# Reworking a Nanobody Against a Rieske Iron-Sulfur Subunit

The most distinctive residue of this site is a valine on a target strand, because its backbone is open to pairing with a binder. The target is the ubiquinol-cytochrome c reductase iron-sulfur subunit from the Nitrospinae/Tectomicrobia group, a member of the family that carries electrons through the cytochrome bc1 complex. The binder is a nanobody. Both the structures and the binding effects described here were computed from models, and no experiment has tested them.

Target sequence: MGEGRSEQEILLESRRKFLGQCLAVLGATALGGALYPVVQYLRPLEADKAARKVEVDLGEIPMGTAKTILYRGLPTLVINATEGVVAISAVCTHLGCIVKWQEERKMLFCPCHAARFALDGRVLGGPAPAPLEVHPVTVAGGKVMLGA

Starting nanobody sequence: QVQLVESGGGSVQAGGSLRLSCAASGKGSSIKLMGWFRQAPGKEREGVAALGTRFKNTYYADSVKGRFTVSLDNAKNTVYLQMNSLKPEDTALYYCAAATKYSPNKLDEDDYSYWGQGTQVTVSA

Predicted complex (target, then binder):
């Protein structure tokens, strides 16, 4: 048996329930809006990991040849040498020209001012003041992988 | 002359880990590759992992990629094979090997001149 509650009390309960639902929606929206930039800020960590790993098909690099790729945003030579697969910065330490692999001479050559580098990055001659950076690689399944 | 002595073999349950060691003595400056090979009963010996001594580049068979890691401790002249997430199919006699010449296939046993006597790894289900 329903009881003696006034019409005002019933209407006030309906308004409180509706307002409560509206506040819950607004609160969830505000929480979502506040959490969105935090989630987007944290997402770069996973994208940064993916950007730090680079995979190259070894079949694209016949023995004795090289391929230039981007690694961490910088030109990098992947060289399939007799000594093994080597990944080495293609940015000359003199003035930043792009270094090329010379198959017959088995060395890296900067065409701008004739800087020369060995497979281990060591300066062999010319004006470069520092060696090229060599990056570790792992080879499996016909793929060359750069990155941590 | 180069002598290779393996150790670290044993029995482990599936999902477990073992670390194999290969100590090299009499190591000449001519060693270019260190490799790990395995032979399961009734099967041909197969390459598992290799490491180039100059650039420390590593090579793995597809069957062990992501589970096994080869590394070198220059101070001890010792090569390690860390084997994680072991499966019954990994059960085999594991050999350490060294090559004095470069080759296009780092996991081809025919290119390795020095061999250890092997250490048994048994992975139970």

Numbering runs sequentially along each chain. The valine is target Val137. In the starting model, binder Thr58, in CDR2, paired with Val137 and Val139 backbone to backbone, and framework Tyr60 also paired with Val139. Around this core, binder Phe55 packed on target Val86, Leu119 and Asp120, the Asn57 and Tyr59 side chains hydrogen-bonded to the backbone of Val85, and Tyr102, in CDR3, packed on Thr82 and Glu83. This was the first baseline.

## 1. Lys56→Pro with Pro104→Arg

With Lys56→Pro in CDR2 and Pro104→Arg in CDR3 introduced together, the predicted verdict for binding was improvement, and the pair became the new baseline. Lys56 had held no steady contact. Pro56 packed on target Val134 and Pro136 and gained a backbone hydrogen bond with Val137. Arg104 packed on Met63, which Pro104 had only grazed. Nonpolar proline plausibly suits the Val134 and Pro136 surface, but the two mutations were not separated.

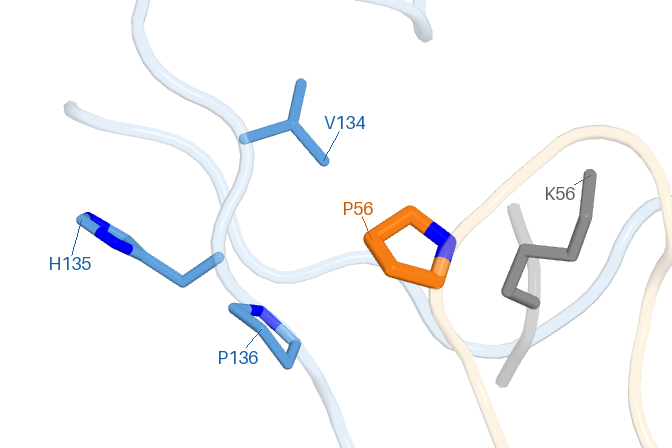
Close-up of Lys56→Pro beside target Val134, His135 and Pro136, with the old side chain gray, the new one orange and the target residues blue. Dashes in these pictures mark polar contacts in a single prediction; a bond that most other predictions lack is treated as absent in the text.

## 2. Thr58→Ala with Arg104→Gly

As for Thr58→Ala and Arg104→Gly, the binder ended up with far worse predicted binding, so the baseline stood. Thr58 had paired with Val137 and Val139 through its backbone, while its side chain hydrogen-bonded to the Val137 backbone and to Thr138. Arg104 had packed on Met63. The new model gave no reliable placement for either replacement. Alanine cannot make threonine's side-chain hydrogen bonds, a likely part of the loss, though the glycine may have contributed.

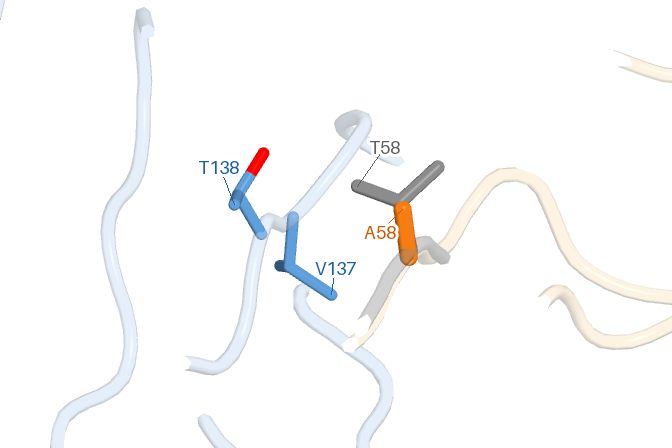
Close-up of Thr58→Ala beside target Val137 and Thr138.

## 3. Asn57→Asp with Ser103→Asn

The candidate carrying Asn57→Asp in CDR2 and Ser103→Asn in CDR3 was predicted to associate far less readily than the baseline, which was kept. The Asn57 side chain had hydrogen-bonded to the backbone of Val85, whereas Ser103 had made no steady contact. Neither new residue could be placed with confidence. Aspartate's negative charge may have been unwelcome in a region that includes acidic Glu83, but the effects of the two mutations cannot be divided.

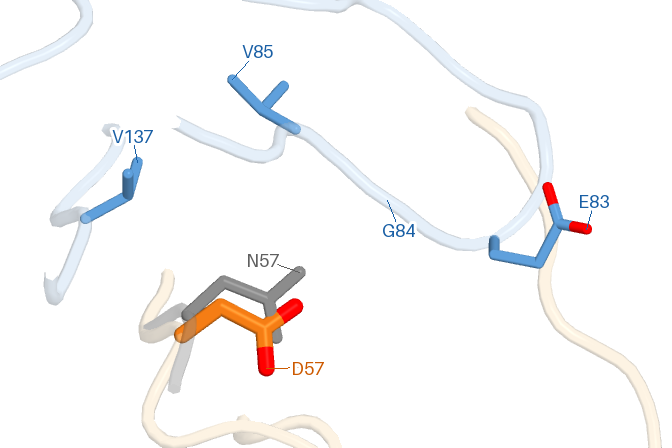
Close-up of Asn57→Asp, laid onto the earlier design's pose, near target Glu83, Gly84, Val85 and Val137.

## 4. Asn57→Trp

With Asn57→Trp introduced alone, the predicted verdict for binding was severe impairment, and the baseline did not change. The mutation removed the side chain that had hydrogen-bonded to the Val85 backbone, and the model offered no dependable pose from which to read new contacts. Tryptophan is much larger than asparagine, so its bulk was probably hard to accommodate here.

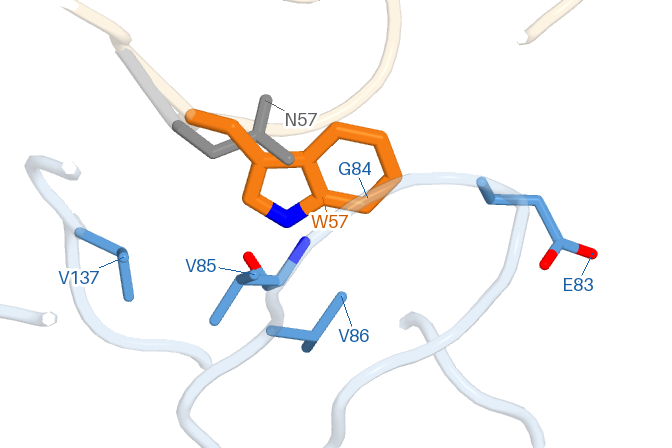
Close-up of Asn57→Trp, laid onto the earlier design's pose, near target Glu83, Gly84, Val85, Val86 and Val137.

## 5. Asn57→Ala

As for Asn57→Ala, the binder ended up binding better by prediction, and this candidate became the new baseline. The hydrogen bond to the Val85 backbone disappeared, leaving Ala57 with only slight contact to Val85 and Val137. Thr58 also lost its hydrogen bond to Thr138. These contacts do not explain a gain. One inference is that a small, uncharged side chain fits this spot more easily.

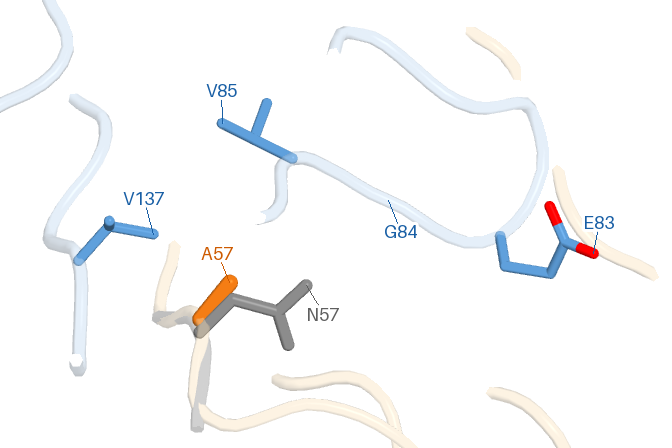
Close-up of Asn57→Ala near target Glu83, Gly84, Val85 and Val137.

## 6. Arg54→Lys

The Arg54→Lys candidate, altered in CDR2, was predicted to associate about as readily as the baseline, so it was not carried forward. Arg54 had formed a salt bridge with target Glu83. Lys54 lost it and made only light contact with Asp120. Both side chains are positively charged, which may be enough beside these acidic residues.

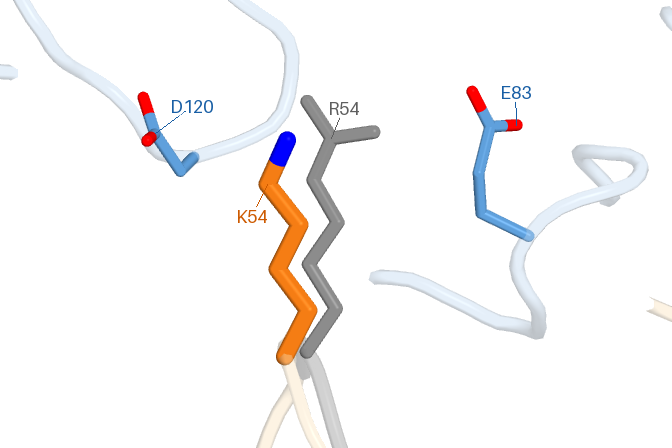
Close-up of Arg54→Lys beside target Glu83 and Asp120.

## 7. Tyr59→His with Tyr102→Asn

With Tyr59→His in CDR2 and Tyr102→Asn in CDR3 introduced, the predicted verdict for binding was severe impairment, and the baseline was retained. Tyr59 had hydrogen-bonded to the Val85 backbone and packed on Val139, while Tyr102 had packed on Thr82 and Glu83. The replacements had no trustworthy pose. Both are smaller than tyrosine, so lost packing is a reasonable suspicion, though the blame cannot be apportioned.

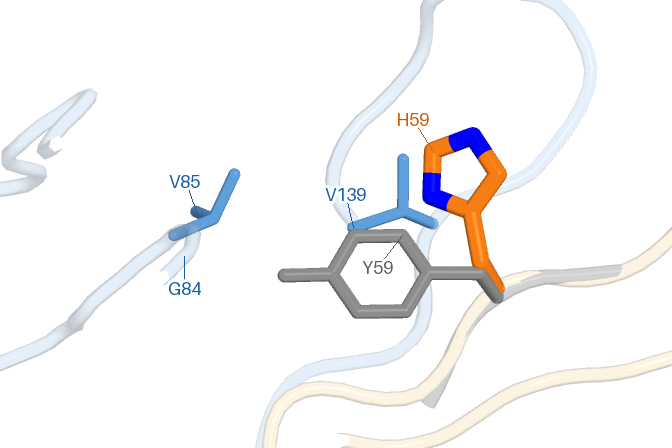
Close-up of Tyr59→His, laid onto the earlier design's pose, near target Gly84, Val85 and Val139.

## 8. Tyr102→Arg

As for Tyr102→Arg, the binder ended up binding worse by prediction, and the baseline stayed in place. Tyrosine's packing on Thr82 and Glu83 gave way to a salt bridge between Arg102 and Glu83. Binder Lys106 also gained a hydrogen bond to the Thr82 backbone. Despite these additions the prediction fell, which suggests that the new charge did not make up for the lost aromatic surface.

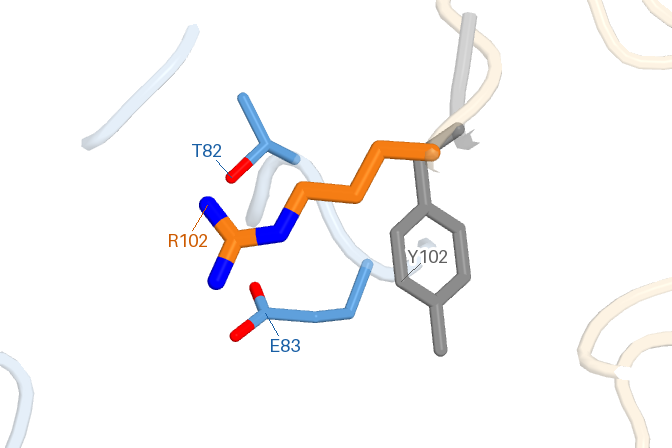
Close-up of Tyr102→Arg beside target Thr82 and Glu83.

## 9. Phe55→His

The Phe55→His candidate was predicted to associate far less readily than the baseline, which was kept. Phe55, in CDR2, had packed on target Glu83, Val86, Leu119 and Asp120. His55 only brushed Glu83, Val86 and Leu119 and lost Asp120 altogether. Histidine is smaller and more polar than phenylalanine, a likely poor match for nonpolar Val86 and Leu119.

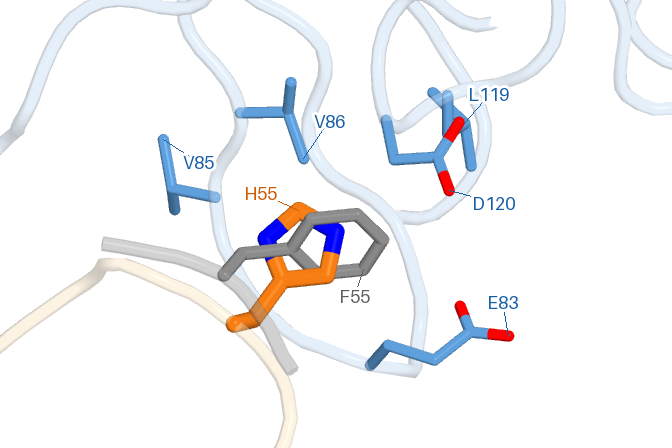
Close-up of Phe55→His near target Glu83, Val85, Val86, Leu119 and Asp120.

## 10. Arg104→Asn

With Arg104→Asn introduced, the predicted verdict for binding was essentially no change, so Arg104 remained in the baseline. Both the old and new side chains packed on target Met63 from CDR3. Met63 is uncharged, so arginine's charge probably matters little to this contact.

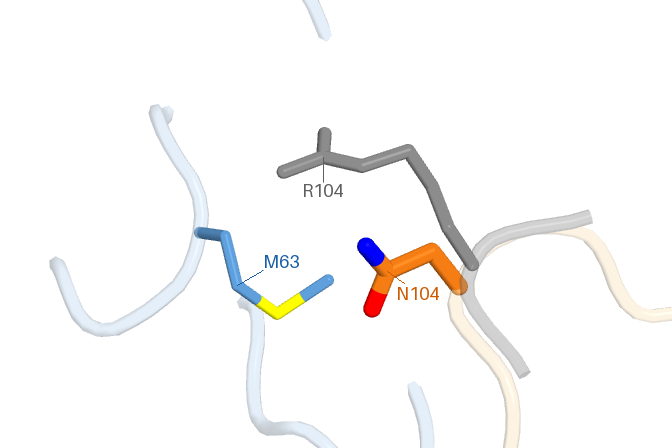
Close-up of Arg104→Asn beside target Met63.

## 11. Lys106→Asp

As for Lys106→Asp, the binder ended up with far worse predicted binding, and the baseline was unchanged. Lys106, in CDR3, had touched target Thr82 and Gly84 only lightly, and Asp106 could not be placed reliably. The mutation swapped a positive charge for a negative one close to the stretch containing Glu83, so repulsion between like charges is a plausible cause.

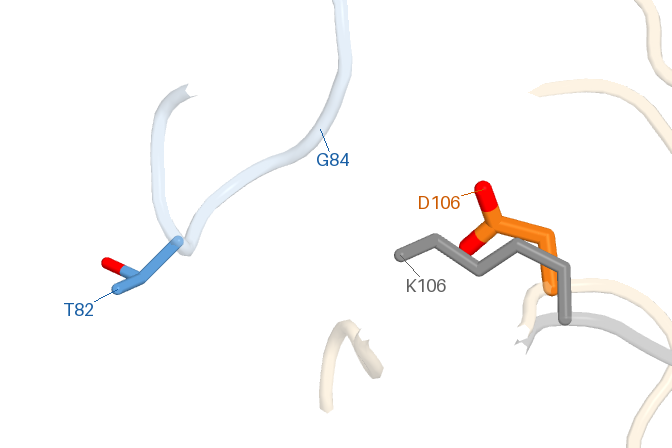
Close-up of Lys106→Asp near target Thr82 and Gly84.

## 12. Thr58→Ile

The Thr58→Ile candidate was predicted to associate far less readily than the baseline, which stood. Ile58 kept the backbone pairing with target Val137 and Val139 but lost the side-chain hydrogen bond to the Val137 backbone. Binder Arg54 gained a salt bridge with Asp120, without rescuing the prediction. Isoleucine's side chain cannot hydrogen-bond, so the loss of threonine's polar group is the likeliest reason.

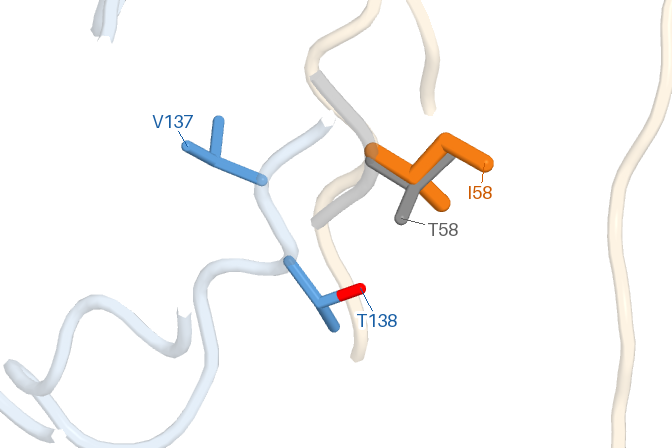
Close-up of Thr58→Ile beside target Val137 and Thr138.

## 13. Phe55→Val with Tyr102→Asp

With Phe55→Val and Tyr102→Asp introduced, the predicted verdict for binding was severe impairment, and the baseline was kept. Phe55 had packed on target Glu83, Val86, Leu119 and Asp120, and Tyr102 on Thr82 and Glu83. Neither replacement settled into a reliable pose. Asp102 would bring a negative charge toward Glu83, a probable liability, but valine's share of the damage is unknown.

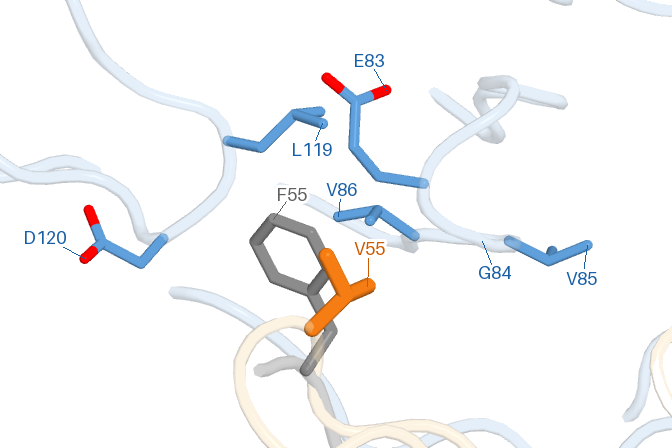
Close-up of Phe55→Val near target Glu83, Gly84, Val85, Val86, Leu119 and Asp120.

## 14. Thr58→Leu with Tyr59→Asn

As for Thr58→Leu and Tyr59→Asn, the binder ended up with far worse predicted binding, leaving the baseline as it was. Thr58 had joined Val137 through both backbone and side chain, while Tyr59 had hydrogen-bonded to the Val85 backbone and packed on Val139. The new pair had no dependable placement. Leucine lacks threonine's hydrogen-bonding group and asparagine lacks tyrosine's ring. Either loss could have hurt.

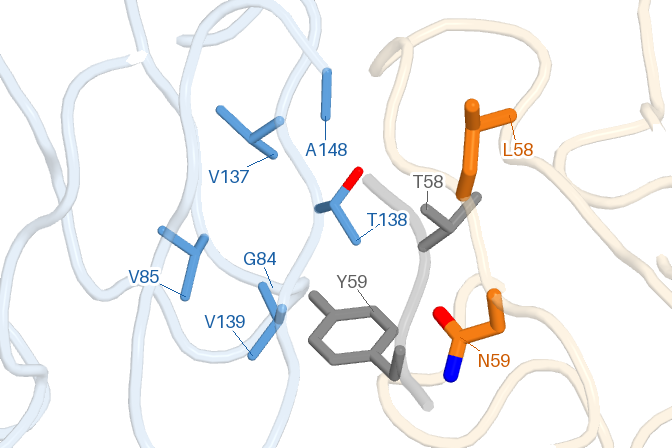
Close-up of Thr58→Leu and Tyr59→Asn near target Gly84, Val85, Val137, Thr138, Val139 and Ala148.

## 15. Phe55→Leu with Thr100→Ile

The candidate with Phe55→Leu in CDR2 and Thr100→Ile in CDR3 was predicted to associate more readily than the baseline, and it replaced it. Leu55 still packed on target Glu83, Val86 and Asp120, though no longer on Leu119. Position 100 had no steady contact before or after. Lys106 gained a side-chain hydrogen bond to the Thr82 backbone. Leucine preserved a nonpolar contact with Val86, but the gain cannot be assigned to either mutation.

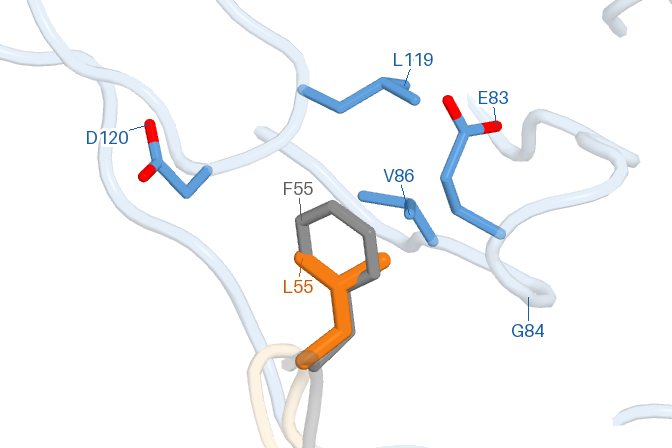
Close-up of Phe55→Leu near target Glu83, Gly84, Val86, Leu119 and Asp120.

## 16. Ser29→Phe with Asp110→Lys

With Ser29→Phe in CDR1 and Asp110→Lys in CDR3 introduced, the predicted verdict for binding was essentially no change, so neither was adopted. No steady target contact existed at either position before or after, which fits the flat result.

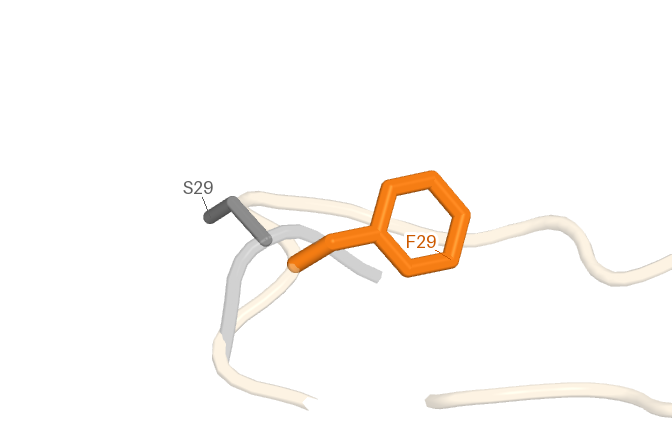
Close-up of Ser29→Phe, with no target residue close enough to be drawn.

## 17. Leu55→Ile with Tyr102→Phe

As for Leu55→Ile and Tyr102→Phe, the binder ended up with far worse predicted binding, and the baseline held. Ile55 kept target Glu83 and Val86 but lost Asp120, while Phe102 still packed on Thr82 and Glu83. Thr58 regained a hydrogen bond to Thr138, and Arg54 no longer sat near like-charged Arg122. These modest shifts do not explain so large a drop, and the two mutations remain entangled.

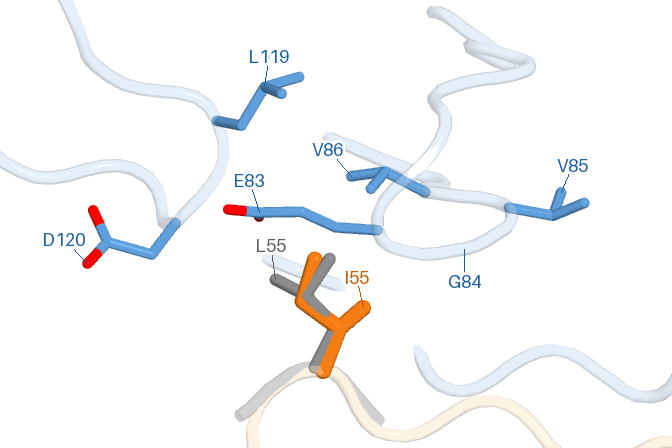
Close-up of Leu55→Ile near target Glu83, Gly84, Val85, Val86, Leu119 and Asp120.

## The best design

The best candidate was the one carrying Phe55→Leu, Lys56→Pro, Asn57→Ala, Thr100→Ile and Pro104→Arg. It was predicted to bind far better than the starting nanobody, with a confidently modeled interface.

Final nanobody sequence: QVQLVESGGGSVQAGGSLRLSCAASGKGSSIKLMGWFRQAPGKEREGVAALGTRLPATYYADSVKGRFTVSLDNAKNTVYLQMNSLKPEDTALYYCAAAIKYSRNKLDEDDYSYWGQGTQVTVSA

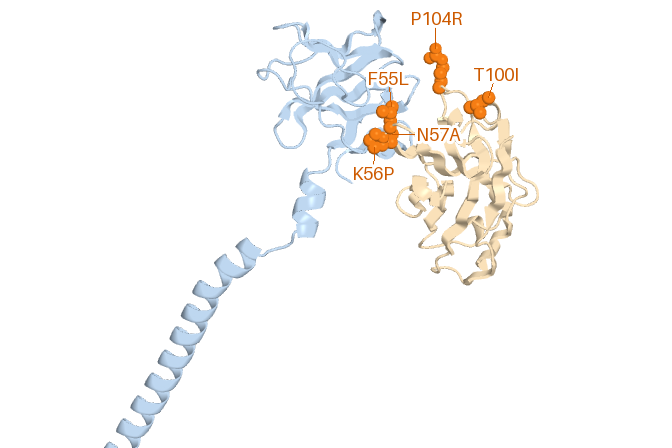
The whole final complex, with the target pale blue, the binder pale orange and the side chains that differ from the start shown as orange spheres.

## What this target wants from a binder

The predictions favor a CDR2 that pairs with the target strand at Val137 and Val139. Position 58 carries much of that interface and favors threonine: isoleucine alone was predicted to be far worse even with the backbone pairing intact, and alanine and leucine fared badly in combinations. Position 57 favors a small, uncharged side chain. Alanine outperformed asparagine there and tryptophan failed, while the evidence against aspartate is clouded by a partner mutation.

Position 55 favors a nonpolar side chain against Val86, but not just any. Leucine was present in a predicted gain, histidine alone was poor, and valine and isoleucine appeared only in failing pairs. Proline at 56 is promising but was never isolated. Tyrosine is the safest choice at 59, where replacements were tried only in pairs, and at 102, where arginine alone was predicted to weaken binding.

Near Glu83, the predictions favor keeping lysine at 106 and avoiding a negative charge there. Position 54 tolerates either arginine or lysine, and position 104 either arginine or asparagine against Met63. The clearest things to avoid are bulk at 57, loss of threonine at 58 and reversed charge at 106.